# Side-chain swaps in a minibinder against a bacterial quinol monooxygenase

Target, quinol monooxygenase: MMRRVKPAMGALTLAAFMLAVGAGRQARALTVPDKPIVRIAEVEIDPAQIEEYKTYLREEIAASVAREPGVLSLSAVAIAGQPASIRLLEVYASDAAYQAHLRTPHFLKYKQGTADMVRSLRLIETEPVMLCAKGGGSYC

Starting 68-residue binder: MSREERKRESRDLMAYLMELYPRFVDEKEERGLEGDPNELVYEYVKRRIRDPEIRARALRLLRIAGFI

A model of the two together, with the target as the first chain:
């Protein structure tokens, strides 16, 4: 399943709306305080276009990490022996940081340029266990 | 249709969709639309893109871009 699901729960939103005068305000306040977004992306690429796709991907990752303080880490690998199967671990400082990322010119260039190269995308929401790297990390 | 022409069509459609999606988000917020965000996007796209073939391609592109 290739669906991105936001952690906005419709039933919770309705319950907040129904629970109190001002439930709508609490439902908007249930846009919880910013917390990290950690995702695994599973991308399947047209085998005929793998090298061109990787050129776009490298440019997007480099620009994102260099220019966006809210992009804490973007790591991409190809599964050994399966060069068209790309896996990413993505770490954003907050939902706001993620939303800002979606509007950047480098993200837009990447999505537009690779529109005919991606056969499928699956975004997997995660709960981090530990995110460590030499030089430190927020969740180490 | 040539391979290069198909690539350009996909890039152009994606560019259109990336302009369209923020407008959907704004409308959803302004009107207080509730429900499954993916169903709301689907209905919005259906209103804006009437040709069934182009619509199916648009929805596929939104899915592989991670918007639905």
């Amino acid at each position: 399943m290739m669906r991105r699901v936001k952690p906005a729960m419709g039933a919770l939103t309705l319950a907040a709306f129904m629970l109190a005068v001002g439930a709508g305000r609490q439902a908007r306040a249930l846009t919880v305080p910013d917390k990290p977004i950690v995702r695994i992306a599973e991308v399947e690429i047209d085998p005929a276009q793998i090298e061109e796709y990787k050129t776009y991907l490298r440019e997007e990752i480099a620009a994102s990490v260099a220019r966006e303080p809210g992009v804490l880490s973007l790591s991409a690998v190809a599964i050994a022996g399966q060069p068209a199967s790309i896996r990413l671990l993505e770490v954003y400082a907050s939902d706001a940081a993620y939303q800002a990322h979606l509007r950047t010119p480098h993200f837009l260039k990447y999505k537009q340029g690779t529109a005919d190269m991606v056969r499928s995308l699956r975004l997997i929401e995660t709960e981090p266990v530990m995110l460590c790297a030499k030089g430190g990390g927020s969740y180490c | 249709m040539s391979r290069e022409e198909r690539k350009r069509e996909s890039r152009d459609l994606m560019a259109y969709l990336m302009e369209l999606y923020p407008r959907f988000v704004d409308e959803k917020e302004e009107r207080g639309l509730e429900g499954d965000p993916n169903e709301l996007v689907y209905e919005y796209v259906k209103r804006r893109i009437r040709d069934p073939e182009i619509r199916a391609r648009a929805l596929r592109l939104l899915r592989i871009a991670g918007f639905i």

The site centers on the target's helical stretch from L102 to T114 and the loop from A115 to V118, with E52 nearby. The binder meets it mainly through helices 1 and 3. All structures and binding effects here are model predictions, and experiments might show otherwise. Swaps always refer to the binder, and each design is built from and compared with the best so far, called the working design.

## R3Y/M14Q

In helix 1, R3 grazes target A48 and Q49, while M14 rests against target Q112 and A115. The design scores below the starting binder, and no reliable complex emerges. Losing methionine's nonpolar contact may matter, but the swaps are not separated.

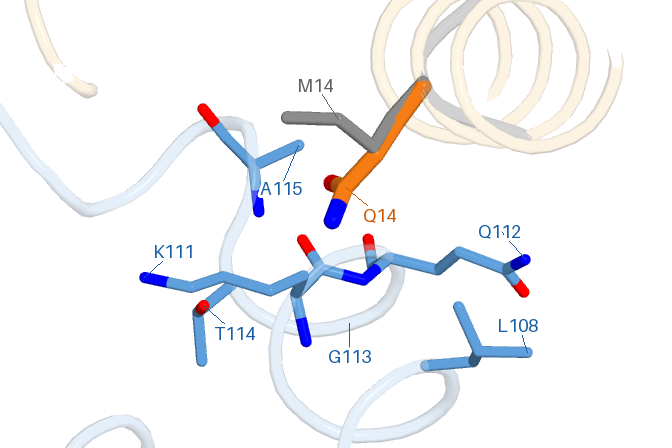
M14Q overlaid on the earlier pose near target Q112 and A115, with the old side chain gray, the new one orange and target residues blue. In every panel, a dashed line is a polar contact in that particular model; the discussion ignores those that don't recur across predictions.

## M18E/P22Q

Further along helix 1, M18 lies against target F107, L108 and K111, and P22 brushes target R103. The calculation disfavors the pair and leaves the binding mode uncertain. A charged carboxylate plausibly suits the nonpolar F107 and L108 poorly, although P22Q may contribute.

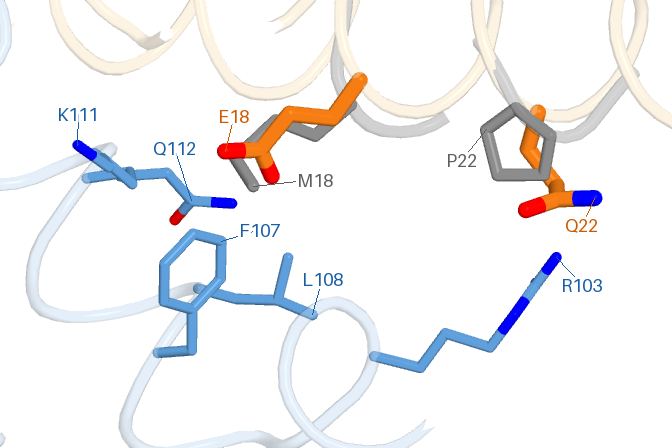
M18E/P22Q overlaid on the earlier pose near target R103, F107 and L108.

## R63L/A65Y

In helix 3, R63 skims target L121 and A65 sits against target K111. Predicted affinity is lower, with no dependable placement of the binder. Tyrosine may be too bulky for alanine's space, though neither swap is tested alone.

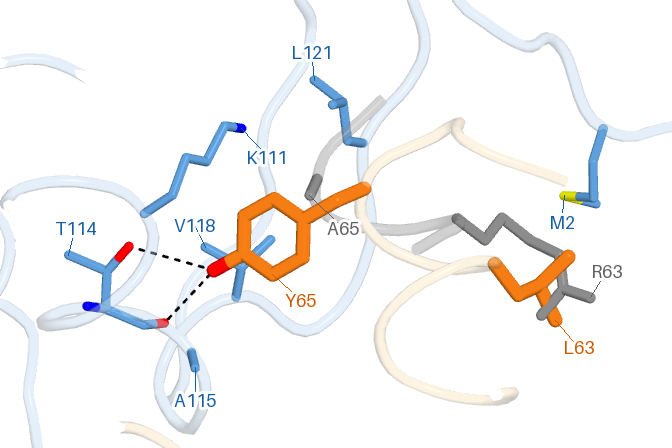
R63L/A65Y near target K111 and L121.

## R11Q

R11, in helix 1, forms a salt bridge with target E52 and contacts target G113. The swap is predicted to be beneficial and enters the working design. Q11 lies against target Q112 and hydrogen-bonds to the G113 backbone, while binder D26 gains a salt bridge with target R103. The shorter, neutral amide seems to suit the exposed backbone at this helix end.

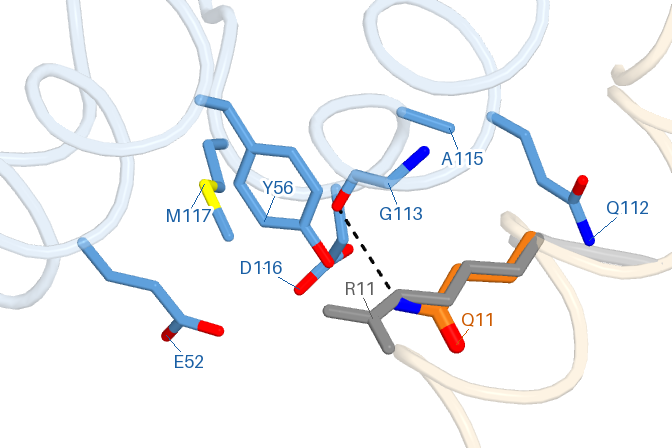
R11Q near target E52, Q112 and G113.

## M14I/P22Q

M14 now touches target K111, Q112 and A115, while P22 still only brushes target R103. The design scores far below the working design and cannot be placed reliably. Branched isoleucine may lack methionine's reach and flexibility, but P22Q confounds that reading.

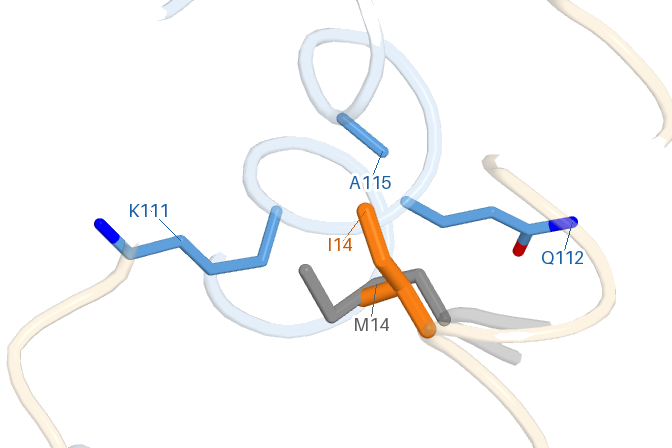
M14I overlaid on the earlier pose near target K111, Q112 and A115.

## Q11Y/M14Q

These swaps replace Q11, which bonds to the target G113 backbone, and M14, which contacts target K111, Q112 and A115. The calculation strongly disfavors them, and the complex is poorly defined. Removing a hydrogen-bonding amide and a neighboring nonpolar contact together probably unsettles helix 1 on the target.

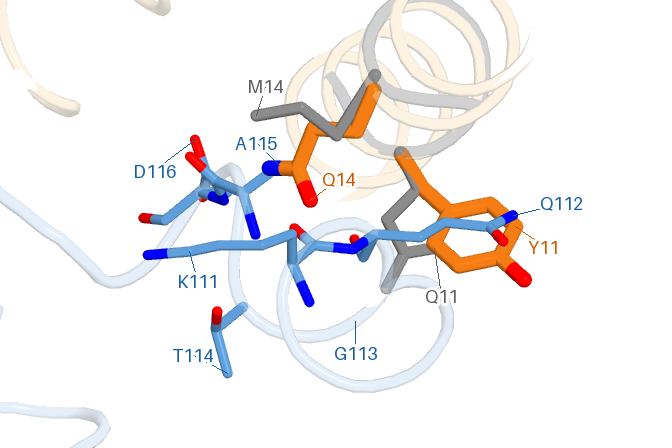
Q11Y/M14Q overlaid on the earlier pose near target Q112, G113 and A115.

## I64V

I64, in helix 3, leans on target V118. The swap is predicted to be neutral and is not retained. Valine still reaches V118, which may explain the tolerance. Elsewhere, binder D26 loses its salt bridge and binder F67 leaves target L102, at no evident cost.

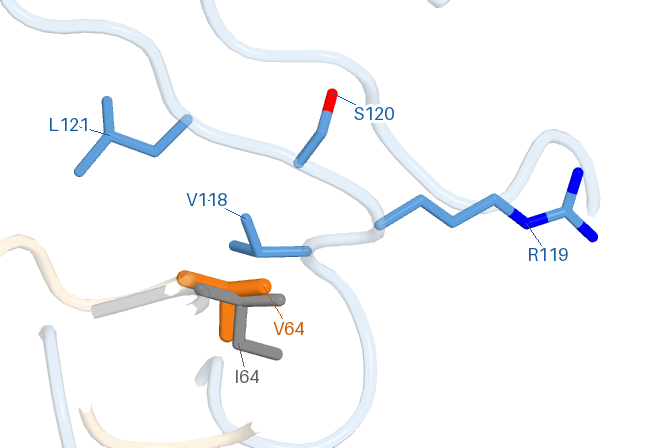
I64V near target V118, with the old binder overlaid on the new pose.

## D26I/A65G

D26, in helix 1, pairs with target R103, and A65 contacts target K111 and bonds to it through the backbone. Predicted affinity falls. I26 finds no lasting partner, while G65 keeps only the hydrogen bond. Either lost contact could contribute, as could glycine's tendency to loosen helices.

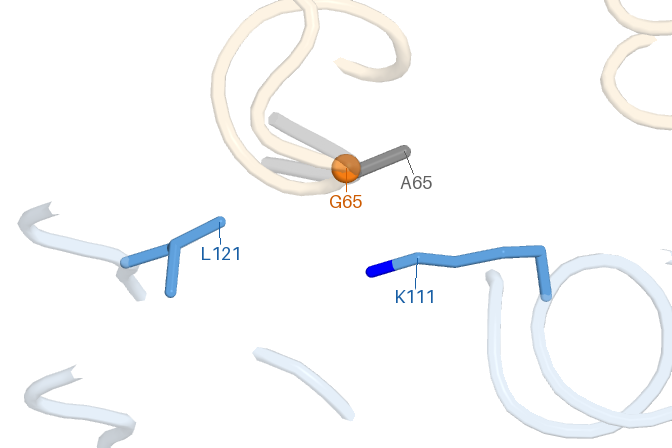
A65G near target K111 and L121.

## P22F

P22 makes only marginal contact with target R103. This design scores above the working design and replaces it. F22 lies against target L102 and R103, probably helping by adding nonpolar surface, and removing proline may also steady helix 1. The binder shifts, so that its R60 bonds to the target V118 backbone, its A65 leaves target K111 and its F67 leaves L102.

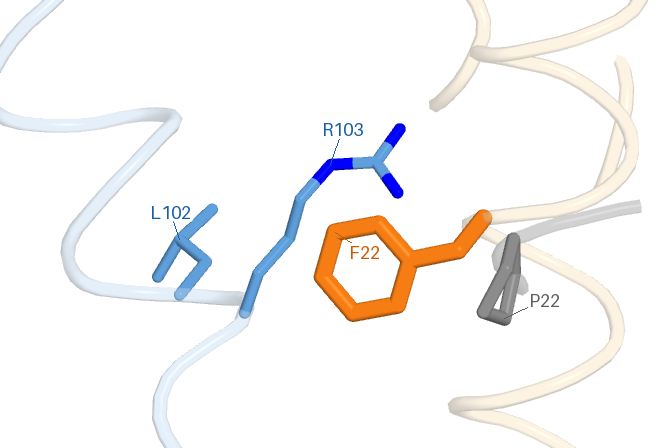
P22F near target L102 and R103, with the old binder overlaid on the new pose.

## R31K

R31, in helix 1, has no persistent target partner. Predicted affinity is essentially unchanged, and the working design stands. K31 also stays clear of the target, as expected for a conservative swap outside the interface, although the binder moves and Q11 loses its hydrogen bond.

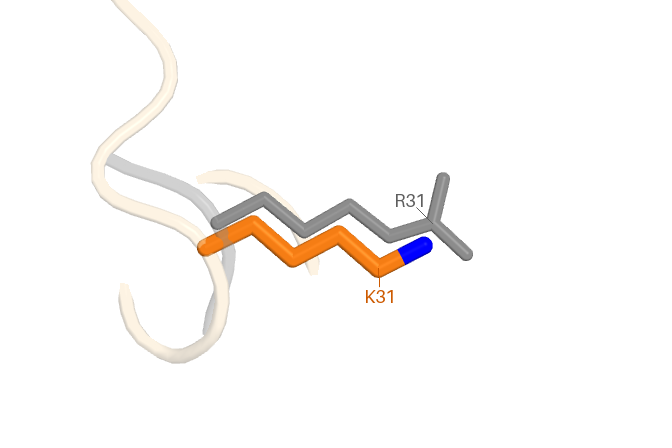
R31K with the old binder overlaid on the new pose and no target residue close enough to show.

## E29D/Y44P

E29, in helix 1, makes no regular target contact, and Y44, in helix 2, grazes target P7. The pair is predicted to be strongly deleterious. Neither new residue engages the target, and the binder shifts, losing its M18 contact with target F107 and its R60 hydrogen bond. Proline probably distorts helix 2, though its effect is not isolated.

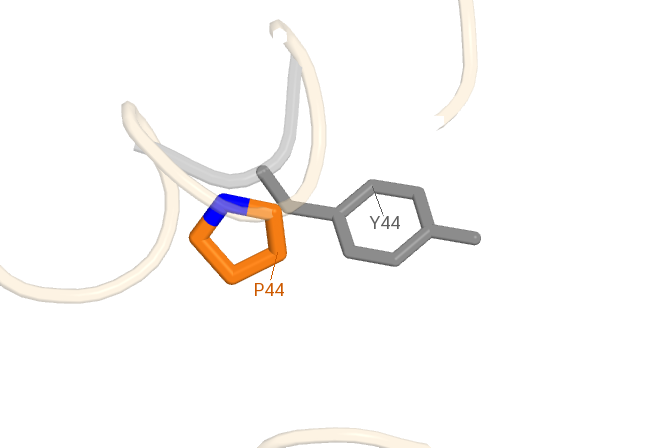
Y44P with the old binder overlaid on the new pose and no target residue close enough to show.

## F22T

F22 covers target L102 and R103. Threonine is disfavored by the calculation. It only brushes R103, and the binder's R60 hydrogen bond disappears. Binder Y21 and V25 now reach R103, and binder R23 reaches target L14, but these contacts apparently cannot replace the ring. Since threonine also avoids proline's backbone constraint, phenylalanine's advantage likely involves its side chain.

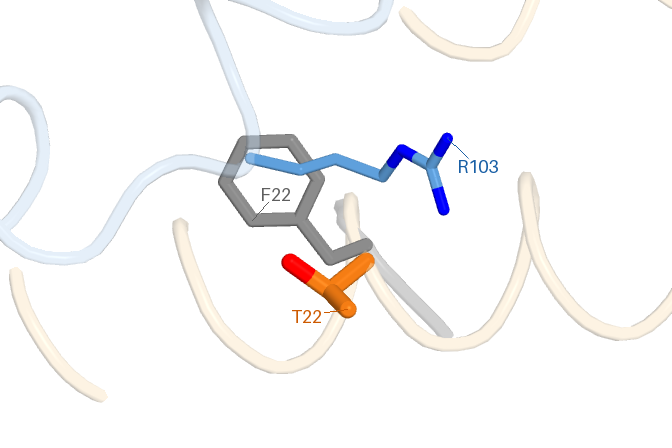
F22T near target R103, with the old binder overlaid on the new pose.

## K7E/E34D

K7, in helix 1, forms a salt bridge with target E52 and touches target D116, while loop residue E34 has no stable partner. The design scores below the working design. The binder shifts, D34 remains unengaged, and E7 loses the bridge and sits beside the like-charged D116. Repulsion at this acidic patch is the likeliest cause.

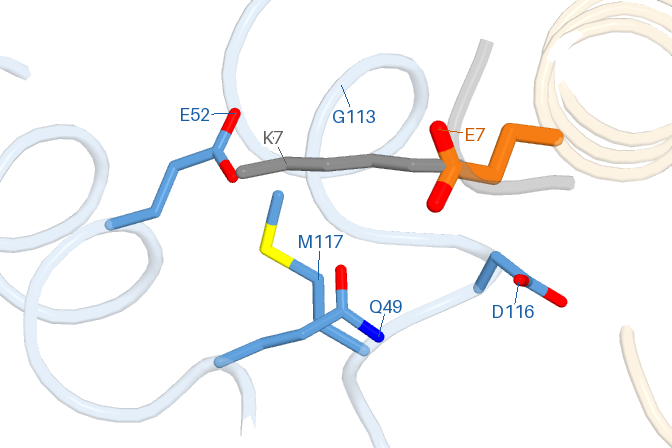
K7E near target E52 and D116.

## R48Q

R48, in helix 2, does not consistently reach the target. The calculation shows no preference, so the swap is dropped. Q48 touches target F17, binder R23 meets target L14, and binder E34 meets target R25 and Q26, while the binder's R60 hydrogen bond is lost. These contacts with the target's N-terminal segment bring no net predicted gain.

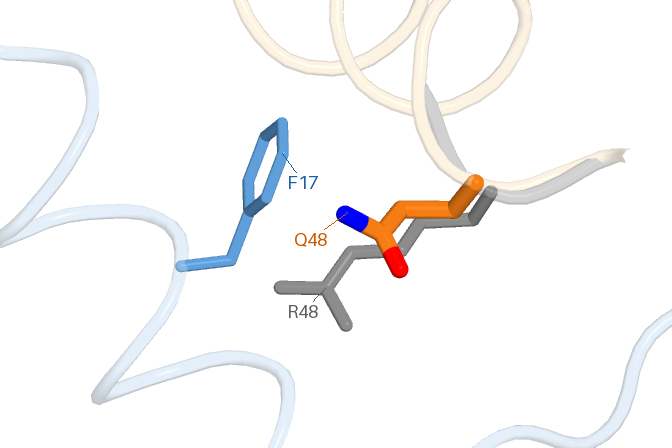
R48Q near target F17, with the old binder overlaid on the new pose.

## S10P

S10, in helix 1, sits close against target A115 and D116. Predicted affinity is much lower, and no trustworthy arrangement is found. Proline cannot donate a backbone hydrogen bond and probably kinks the helix just where it meets the target loop.

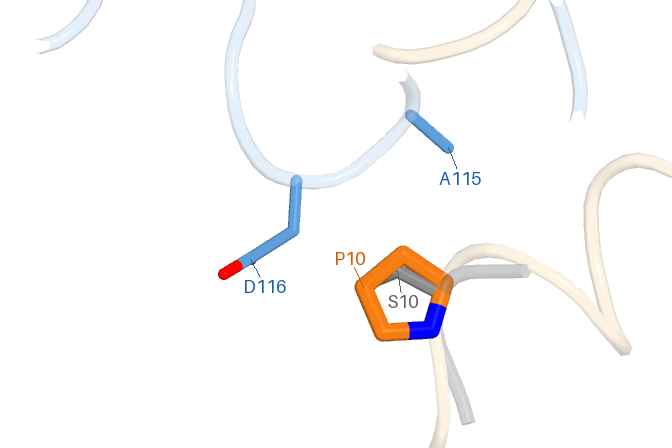
S10P overlaid on the earlier pose near target A115 and D116.

## Y16D

Y16, in helix 1, rests on target R4. The design scores level with the working design and is set aside. D16 forms a salt bridge with R4 and touches target V5 and P7. Binder L13, L20 and E34 also gain N-terminal contacts, while binder R60 loses its hydrogen bond. Again, this region appears to add little.

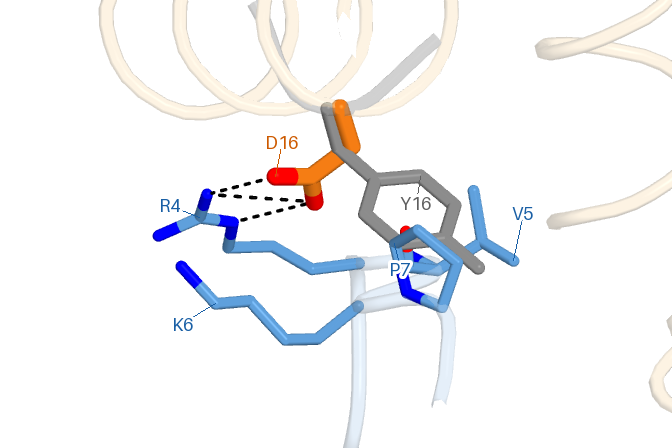
Y16D near target R4, V5 and P7, with the old binder overlaid on the new pose.

## K7R/E27R

K7 pairs with target E52 beside D116, whereas E27, also in helix 1, has no consistent partner. The combination is predicted to be neutral and is not kept. In a shifted pose, R7 bridges both acids and hydrogen-bonds to target Q49, while R27 remains free. Either positive side chain may suffice at position 7, since the extra bonds yield no evident advantage.

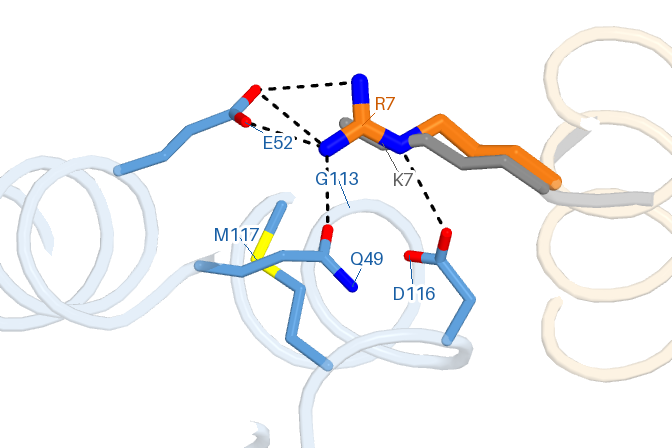
K7R near target Q49, E52 and D116.

## S10A/R23E

S10 contacts target A115 and D116, and R23, also in helix 1, has no firm target contact. The calculation favors the pair, which joins the working design. A10 touches D116, and E23 remains unengaged. As the binder shifts, its M18 trades target F107 for Q112, its F67 reaches F107, and its A65 regains the backbone bond to target K111. The binder's R60 hydrogen bond and L61 contact with A115 are lost. Alanine may stabilize the helix, but the contacts do not clearly explain the gain or assign it to either swap.

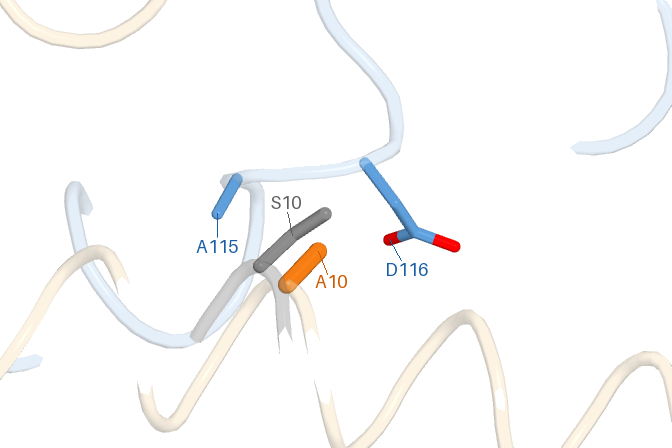
S10A near target A115 and D116.

## M18Q/I64W

M18 lies against target L108, K111 and Q112, and I64 touches target V118. Predicted affinity is higher, and both swaps are kept. Q18 contacts L108 and hydrogen-bonds to its backbone. W64 nestles among target V43, Y53, Y110, K111, V118 and L121, with a hydrogen bond to T114 and a backbone bond to K111.

The pose shifts, with binder M14 trading target A115 for K111, L61 regaining A115, F22 leaving L102 and D26 losing its salt bridge. The indole plausibly fills a largely nonpolar pocket that isoleucine and valine only border, though Q18 may share the credit.

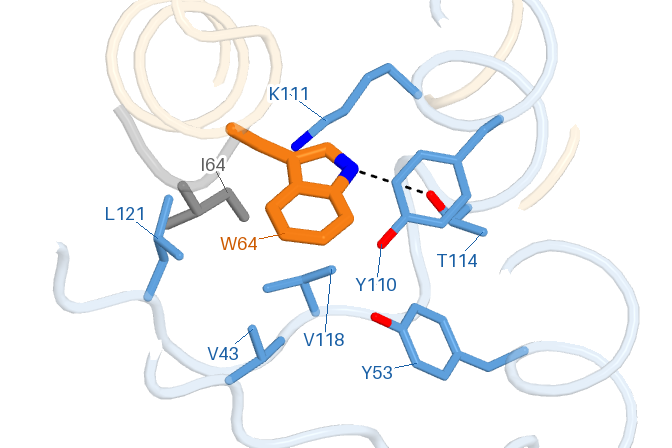
I64W among target V43, Y53, Y110, K111, T114, V118 and L121.

## The final design

The best design carries S10A/R11Q/M18Q/P22F/R23E/I64W. It scores far above the starting binder, and its interface is predicted with confidence.

Final sequence: MSREERKREAQDLMAYLQELYFEFVDEKEERGLEGDPNELVYEYVKRRIRDPEIRARALRLLRWAGFI

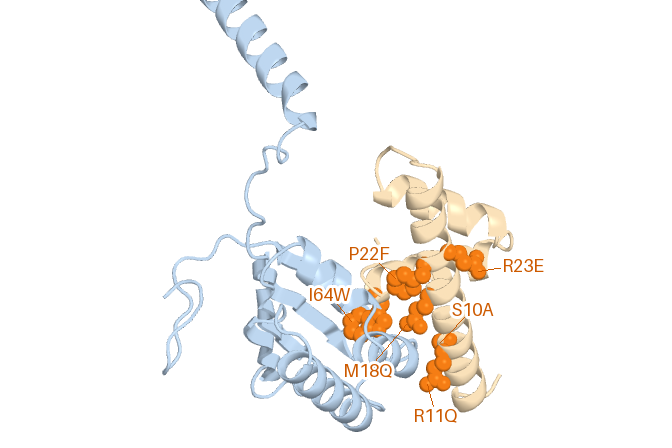
The final complex, with the target pale blue, the binder pale orange and side chains that differ from the start as orange spheres.

## What the predictions favor

On helix 1, the predictions favor a positive residue at position 7 facing target E52 and D116, a small helix-compatible residue at 10, and glutamine at 11 bonding to the target G113 backbone. Methionine persists at 14 against target K111 and Q112, although its replacements appear only in paired swaps. Position 18 accommodates methionine or a neutral amide beside target L108, and 22 prefers an aromatic ring against target R103.

On helix 3, L61 covers target A115, and the best design places tryptophan at 64, in the pocket lined by target V43, Y53, Y110, V118 and L121. Glutamine and tryptophan at 18 and 64 are supported only as a pair.

The calculations argue against proline at 10 or a small side chain at 22. With less certainty, because the swaps are paired, they also disfavor proline at 44, acidic residues at 7 or 18, and tyrosine or glycine at 65. Extra contacts with the target's N-terminal segment offer no predicted benefit.